# Substitutions in a nanobody against ribosomal protein L15

The target is 50S ribosomal protein L15 from Betaproteobacteria.

Target sequence: MTRERNFEVRLTELERLPIDEIDLLALQAAGVVPGAALAAKVILSGAITRKVTLRGVGATKGARAAIEAAGGSVTE

Starting nanobody, numbered sequentially rather than by an antibody scheme: QVQLQESGGGLVQSGGSLRLSCAASRNDIRDLAVGWYRQAPGNQRELVASIAIDGRTAYVDSVKGRFTISRDIAENTVYLQMNSLNPEDTAVYYCKGVYIEGDRSYHYWGKGTQVTVSS

Computed backbone of the complex, before any changes:
């Protein structure tokens, strides 16, 4: 909680974003994580139905499967 | 098309300092989230420091207190001041910018600048 630098991002939050290529700087630019964030990881919370490409942003096993099922990809 | 051009790399002895520059063309630097990344041989490229659109900065623990990211609006340039360098800081340093417009994100990488720290 205090001075947290690693942020969890829900699939619902990705679904709401109007952008398709997503890395840490993009999440900061979109306001999904604070400017002080050093890392982000997408967790299986909510759903994603649109294609997104994650680069340099982690995902739990379930979140990765959901992203890939919607036609997207996750690369480290 | 936005271009990012890094400069300021070189060879420096342990304990020394270097300042890296990332000059942006086309986009106002105030509209970019900018990060400095580094890649040592055999390793993955890793974030070192970032400056958000609103000016907030972040640093990984290994460089905190030694590195400072800043921007110069008049020169449309982001800087990375690197002090108290040690051999573990040896890497190619890249700047990256992200700009969001409507429903698209635009991602720009520089070509990199080599930093070598000798003991």
């Amino acid at each position: 909680m205090t001075r947290e630098r690693n942020f969890e991002v829900r699939l619902t939050e990705l679904e709401r974003l109007p952008i398709d290529e997503i890395d840490l700087l993009a999440l900061q630019a979109a306001g999904v994580v604070p400017g002080a964030a050093l890392a982000a990881k997408v967790i299986l919370s909510g759903a994603i139905t649109r294609k997104v490409t994650l680069r340099g942003v982690g995902a739990t096993k379930g979140a990765r499967a959901a992203i890939e099922a919607a036609g997207g990809s996750v690369t480290e | 098309q936005v271009q990012l051009q890094e400069s300021g790399g070189g060879l420096v002895q342990s304990g020394g300092s270097l300042r890296l520059s990332c000059a942006a063309s086309r986009n106002d630097i105030r509209d970019l989230a900018v990060g400095w990344y580094r890649q040592a041989p055999g390793n993955q490229r890793e974030l070192v420091a970032s400056i958000a659109i609103d000016g907030r900065t972040a640093y990984v623990d290994s460089v905190k207190g030694r590195f400072t990211i800043s921007r110069d609006i008049a020169e449309n340039t982001v800087y990375l001041q690197m002090n108290s360098l040690n051999p573990e800081d040896t890497a190619v340093y890249y700047c990256k910018g992200v700009y969001i417009e409507g429903d698209r994100s635009y991602h720009y990488w520089g070509k990199g600048t080599q930093v070598t720290v000798s003991s």

All structures and binding effects described here are predicted by computation, not measured at the bench.

## Step 1: p.Ala58Tyr

Imagine a binder that differs from the starting design only by p.Ala58Tyr in CDR2. How would its predicted affinity compare?

Result: It is predicted to be lower. Ala58 rests against target Ala36 and Leu38, whereas the tyrosine version cannot be placed reliably on the target. The larger ring may be hard to accommodate in this particular sequence. The starting design remains the template, the best design so far, on which the next step builds.

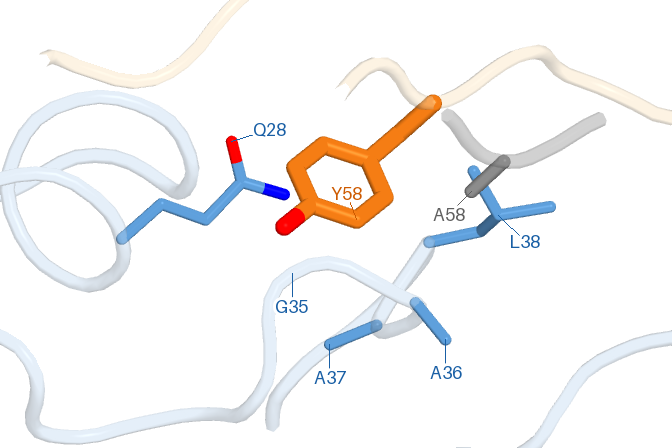
The p.Ala58Tyr site, with the old side chain gray, the new one orange, and target residues including Gly35, Ala36 and Leu38 blue. Only one of the repeated predictions is pictured each time, with dashes for its possible hydrogen bonds; the text goes by what most predictions agree on, which may be fewer bonds.

## Step 2: p.Ser105Gly

Does p.Ser105Gly in CDR3 reduce predicted binding?

Result: No, it increases predicted binding. Ser105 lies against target Ile19 and hydrogen-bonds to the backbone of target Glu21. Gly105 instead makes a backbone-to-backbone hydrogen bond with target Pro18.

Elsewhere, binder Ala33 and Val98 reach target Ala29, and binder Tyr37 hydrogen-bonds to target Asp23, although binder Ile100 leaves target Ile19. Glycine's small size and flexibility probably let the loop settle more snugly. This design becomes the template.

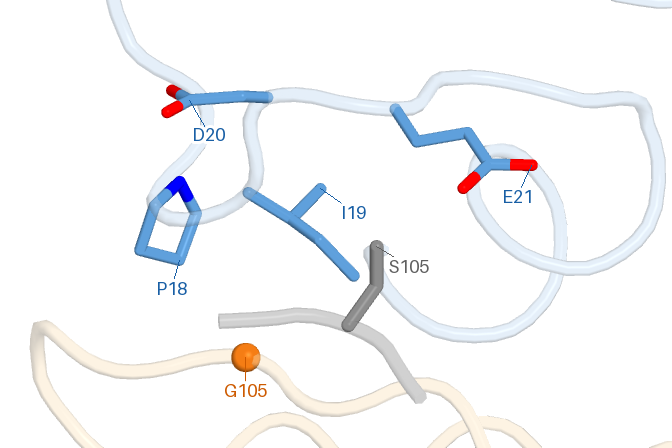
The p.Ser105Gly site with target Pro18, Ile19, Asp20 and Glu21.

## Step 3: p.Gly97Val

Would p.Gly97Val in CDR3 strengthen the binder's modelled grip?

Result: No, predicted binding stays roughly where it was. Gly97 has no lasting target contact, and valine only grazes target Leu25. Binder Ile100 loses target Ala29, and binder His107 loses its hydrogen bond to target Glu21, without a clear net cost. The template keeps Gly97.

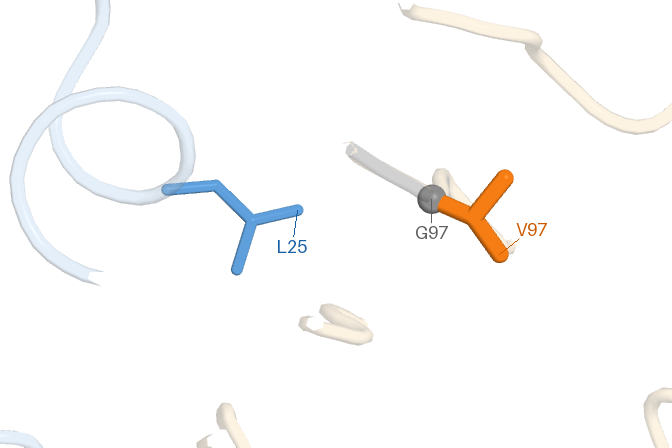
The p.Gly97Val site with target Leu25.

## Step 4: p.Ala58Lys

Is p.Ala58Lys in CDR2 likely to make the binder stickier?

Result: No, it is predicted to be less sticky. Packing shifts from target Ala36 and Leu38 to target Ala37 and Leu38, and binder Ala52 loses target Gly35. A long, charged side chain seems a poor match for this nonpolar loop. The template is unchanged.

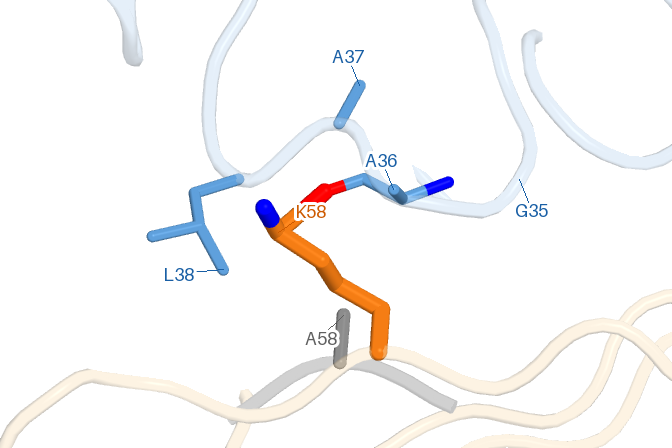
The p.Ala58Lys site with target Gly35, Ala36, Ala37 and Leu38.

## Step 5: p.His107Asn

Imagine the template with only p.His107Asn in CDR3. How would its computed affinity compare?

Result: Its computed affinity is higher. Like histidine, asparagine contacts target Ile19 and hydrogen-bonds to the backbone of target Glu21, but it no longer packs against Glu21. Binder Lys64 also comes near target Arg3, a like charge unlikely to help. The contacts do not clearly explain the gain, though a compact amide may make the hydrogen bond with less crowding. Asn107 joins the template.

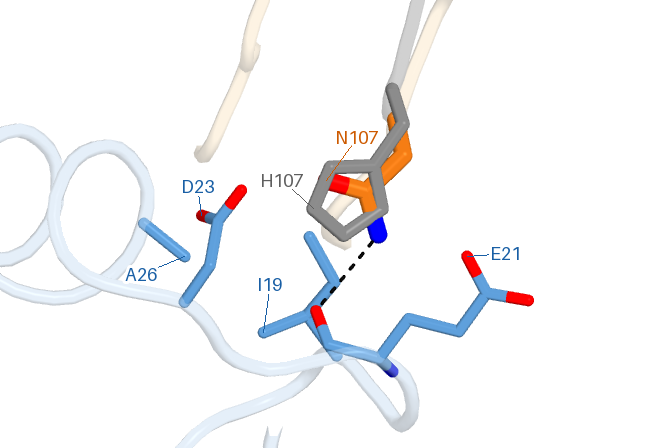
The p.His107Asn site with target Ile19, Glu21, Asp23 and Ala26.

## Step 6: p.Gly35Arg

Does p.Gly35Arg in the binder's CDR1 reduce predicted binding?

Result: Yes, predicted binding falls sharply. Binder Gly35 just brushes target Leu25, and with arginine there no dependable bound arrangement emerges. There is probably too little room for a large, charged group beside this hydrophobic helix residue. The template keeps its glycine.

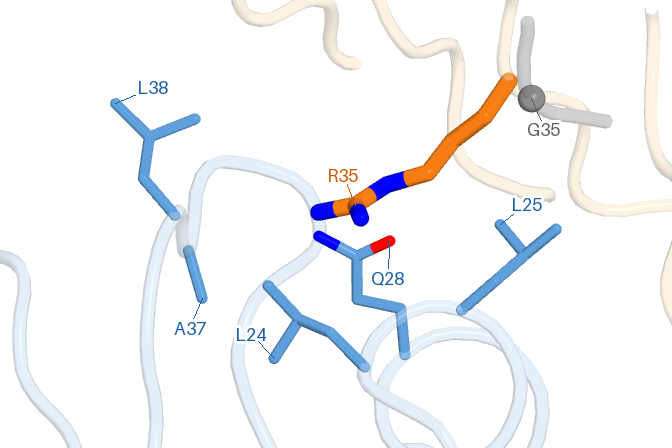
The binder's p.Gly35Arg site with target Leu24, Leu25, Gln28, Ala37 and Leu38.

## Step 7: p.Gly102Met

Would p.Gly102Met in CDR3 tighten the predicted grip?

Result: No, modelled binding stays about level. Glycine and methionine both merely skim target Pro18, so the added hydrophobic chain apparently finds nothing to cover. Binder Lys64 moves away from target Arg3 without evident benefit. The substitution is not kept.

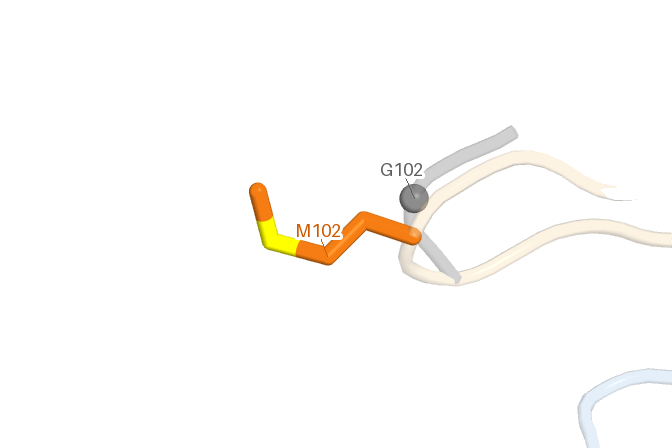
The p.Gly102Met site, with no target residue near enough to be drawn.

## Step 8: p.Lys96Val

Is p.Lys96Val in CDR3 likely to make the binder stickier?

Result: No, it is expected to be less sticky. Lys96 forms a salt bridge with target Asp23 while leaning on target Leu25. Valine preserves the Leu25 contact but cannot pair with the acid, and binder Ala33 also loses target Ala29. The missing salt bridge is a plausible cause. Lys96 stays in the template.

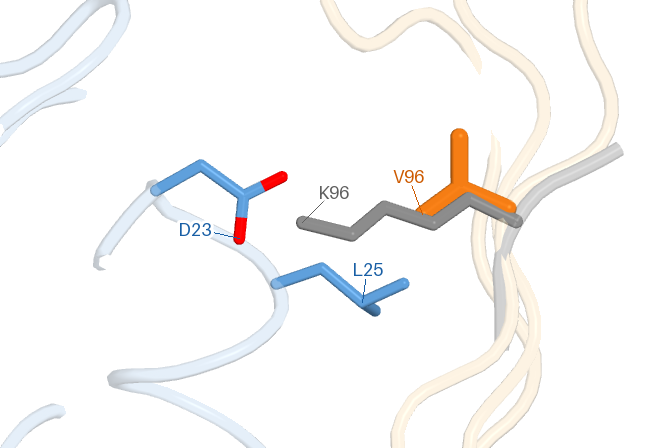
The p.Lys96Val site with target Asp23 and Leu25.

## Step 9: p.Arg104Val

Suppose the only difference from the template is p.Arg104Val in CDR3. How would predicted affinity compare?

Result: Predicted affinity is comparable. Either side chain has only glancing contact with target Pro18, suggesting that this position contributes little. Binder Lys64 again drifts from target Arg3. The template keeps Arg104.

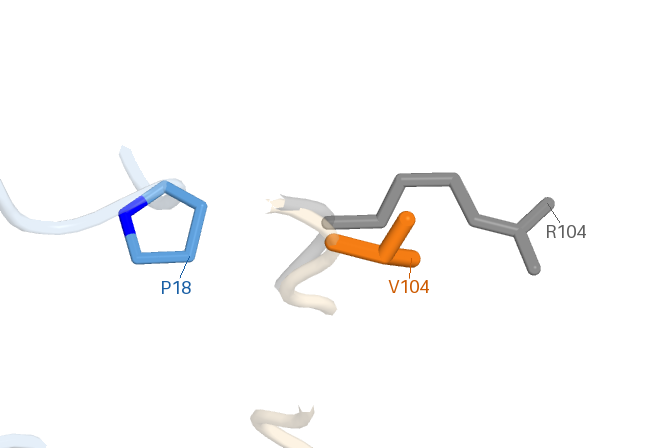
The p.Arg104Val site with target Pro18.

## Step 10: p.Gly105Asp

Does p.Gly105Asp in CDR3 reduce computed binding?

Result: Yes, it greatly reduces computed binding. Gly105 hydrogen-bonds to the backbone of target Pro18, while the aspartate version yields no trustworthy complex. A side chain may obstruct that close approach, consistent with glycine outperforming serine, and a negative charge may also be repelled by target Asp20 and Glu21. Gly105 stays.

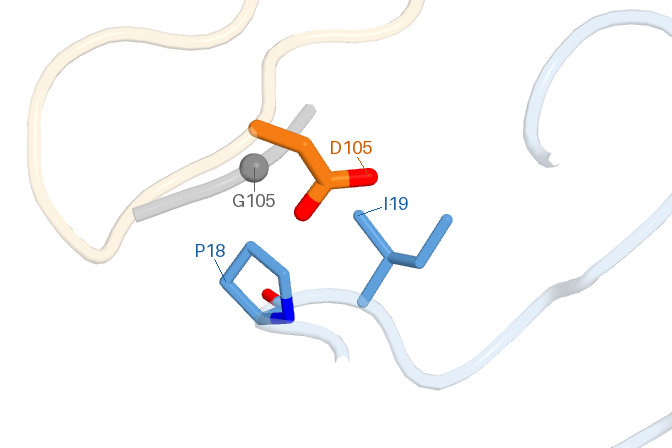
The p.Gly105Asp site with target Pro18 and Ile19.

## Step 11: p.Tyr106Trp

Would p.Tyr106Trp in CDR3 strengthen the modelled grip?

Result: No, predicted binding is much as before. Tyrosine barely reaches target Ile19, and the larger tryptophan ring does no more. Binder Lys64 parts from target Arg3, again to no apparent effect. The template keeps Tyr106.

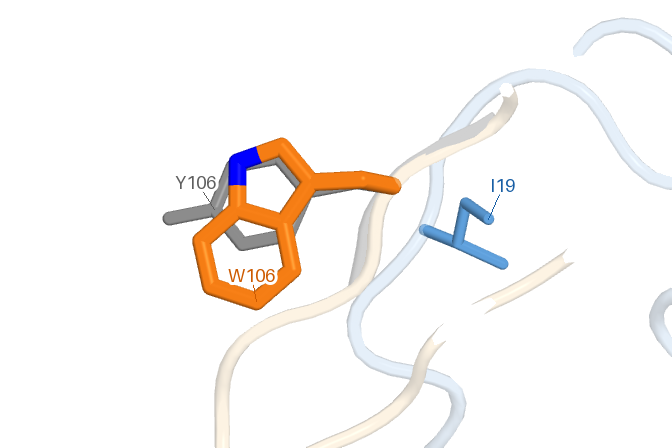
The p.Tyr106Trp site with target Ile19.

## Step 12: p.Ser50Asp/p.Gly105Gln

Is p.Ser50Asp/p.Gly105Gln, in CDR2 and CDR3, likely to make the binder stickier?

Result: No, it is predicted to be far less sticky. In the template, Ser50 lightly touches target Leu25, Gln28 and Gly35, and binder Gly105 bonds to the backbone of target Pro18. The double variant has no reliable placement. Aspartate may bury an unpaired charge, and glutamine may crowd the backbone contact, but their effects cannot be separated. Neither is kept.

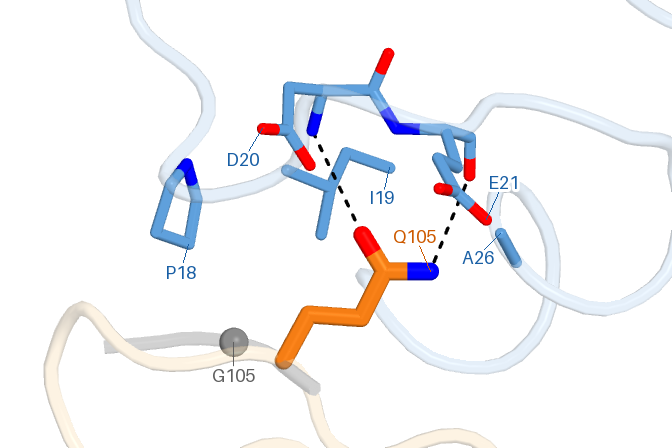
The p.Gly105Gln site with target Pro18, Ile19, Asp20, Glu21 and Ala26.

## Step 13: p.Ile53Leu/p.Val98Leu

Imagine the template carrying p.Ile53Leu/p.Val98Leu, in CDR2 and CDR3. How would its predicted affinity compare?

Result: It is predicted to be much lower. Binder position 53 loses its faint contact with target Ala29. Leu98 covers target Leu25, Ala26 and Ala29 just as valine does, but binder Asn107 loses both its packing against target Ile19 and its hydrogen bond to target Glu21. Binder Lys64 shifts from target Arg3 toward Arg5.

The longer leucine at 98 might lever CDR3 away from the target, although neither substitution is tested alone. The template is unchanged.

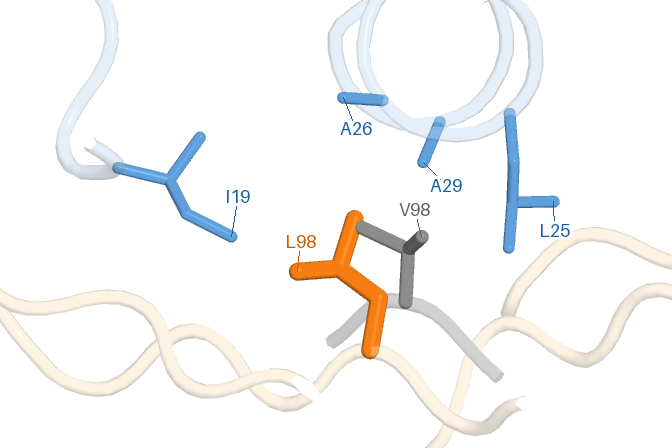
The p.Val98Leu site with target Ile19, Leu25, Ala26 and Ala29.

## Step 14: p.Lys96Arg

Does p.Lys96Arg in CDR3 reduce predicted binding?

Result: Yes, predicted binding drops. Arginine retains the salt bridge to target Asp23 and the contact with target Leu25. Binder Tyr37 also gains packing against that leucine, and binder Lys64 leaves target Arg3. However, binder Asn107 loses its hydrogen bond to the backbone of target Glu21. Positive charge alone seems insufficient, and the bulkier group may disturb its neighbors. Lys96 stays.

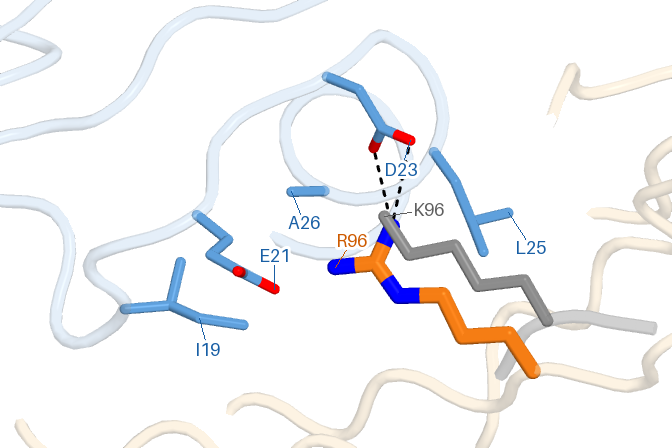
The p.Lys96Arg site with target Ile19, Glu21, Asp23, Leu25 and Ala26.

## Step 15: p.Ala58Tyr/p.Glu101Arg

Would p.Ala58Tyr/p.Glu101Arg, in CDR2 and CDR3, strengthen the modelled grip?

Result: Yes, it strengthens predicted binding. Tyr58 lies over target Gly35 and Ala36, where alanine meets target Ala36 and Leu38. Neither glutamate nor arginine at binder position 101 holds a steady contact. Binder Tyr37 gains packing against target Leu25 as binder Ala33 loses it, binder Lys96 adds packing against target Asp23, and binder Lys64 moves from target Arg3 toward Arg5.

Tyrosine alone fares worse in step 1, but here it accompanies Gly105, Asn107 and Arg101, so its effect may depend on context. The charge reversal might also suit the target's acidic stretch from Asp20 to Asp23 at a distance. Neither substitution can be credited alone, and both enter the template.

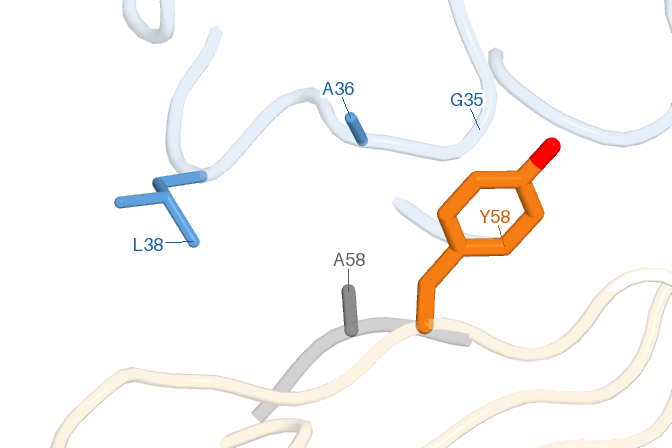
The p.Ala58Tyr site with target Gly35, Ala36 and Leu38.

## Step 16: p.Ile100Met

Is p.Ile100Met in CDR3 likely to make the binder stickier?

Result: No, predicted binding is essentially unchanged. Both side chains contact target Pro18 and Ala30, with methionine trading target Ala29 for Ile19. Binder Leu47 also picks up target Leu25. One hydrophobic arrangement appears about as good as the other, and the template keeps Ile100.

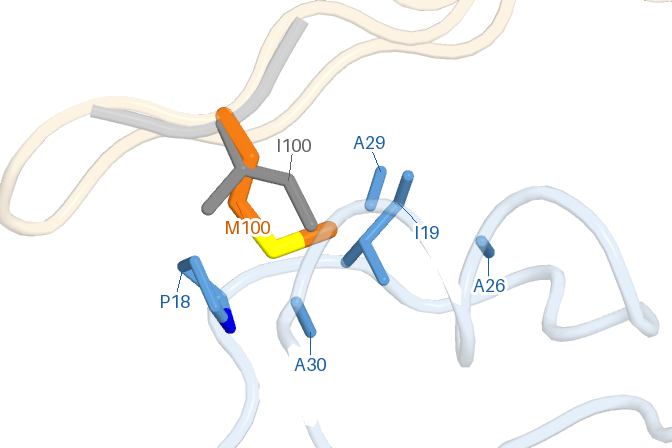
The p.Ile100Met site with target Pro18, Ile19, Ala26, Ala29 and Ala30.

## The design with p.Ala58Tyr/p.Glu101Arg/p.Ser105Gly/p.His107Asn

The best design overall carries the substitutions from steps 2, 5 and 15. It is predicted to bind far better than the starting nanobody, and its interface is modelled with confidence.

Final sequence: QVQLQESGGGLVQSGGSLRLSCAASRNDIRDLAVGWYRQAPGNQRELVASIAIDGRTYYVDSVKGRFTISRDIAENTVYLQMNSLNPEDTAVYYCKGVYIRGDRGYNYWGKGTQVTVSS

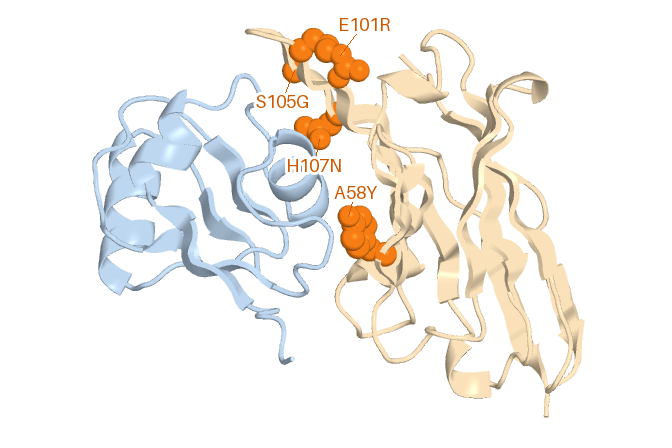
The whole final complex, with the target pale blue, the binder pale orange and the side chains that differ from the start as orange spheres.

## What this target wants from a binder

The predictions favor a CDR3 that covers the target's helix with moderately sized hydrophobic side chains and hydrogen-bonds to the backbone of the preceding loop. Binder Val98 covers target Leu25, Ala26 and Ala29, while isoleucine or methionine at 100 spans target Pro18 and Ala30. Glycine is preferred at 105, against the backbone of target Pro18, and asparagine at 107, against that of target Glu21. Target Asp23 is best served by lysine at 96, supported by binder Tyr37.

Outside CDR3, binder Tyr58 covers target Gly35 and Ala36, but is favored only alongside the other retained substitutions. In the final model, framework Gln44, Leu47, Val60 and Asp61 meet target Glu76, Leu24, Leu38 and Arg5, respectively, though no step tests their importance.

The predictions argue against arginine at binder position 35, lysine at 58, valine or arginine at 96, and aspartate at 105, as well as the pairs p.Ser50Asp/p.Gly105Gln and p.Ile53Leu/p.Val98Leu. The substitutions tried at 97, 102, 104 and 106, which scarcely reach the target, make little difference. Close fit appears to matter more than added bulk, and even a conservative substitution can cost contacts elsewhere in the loop.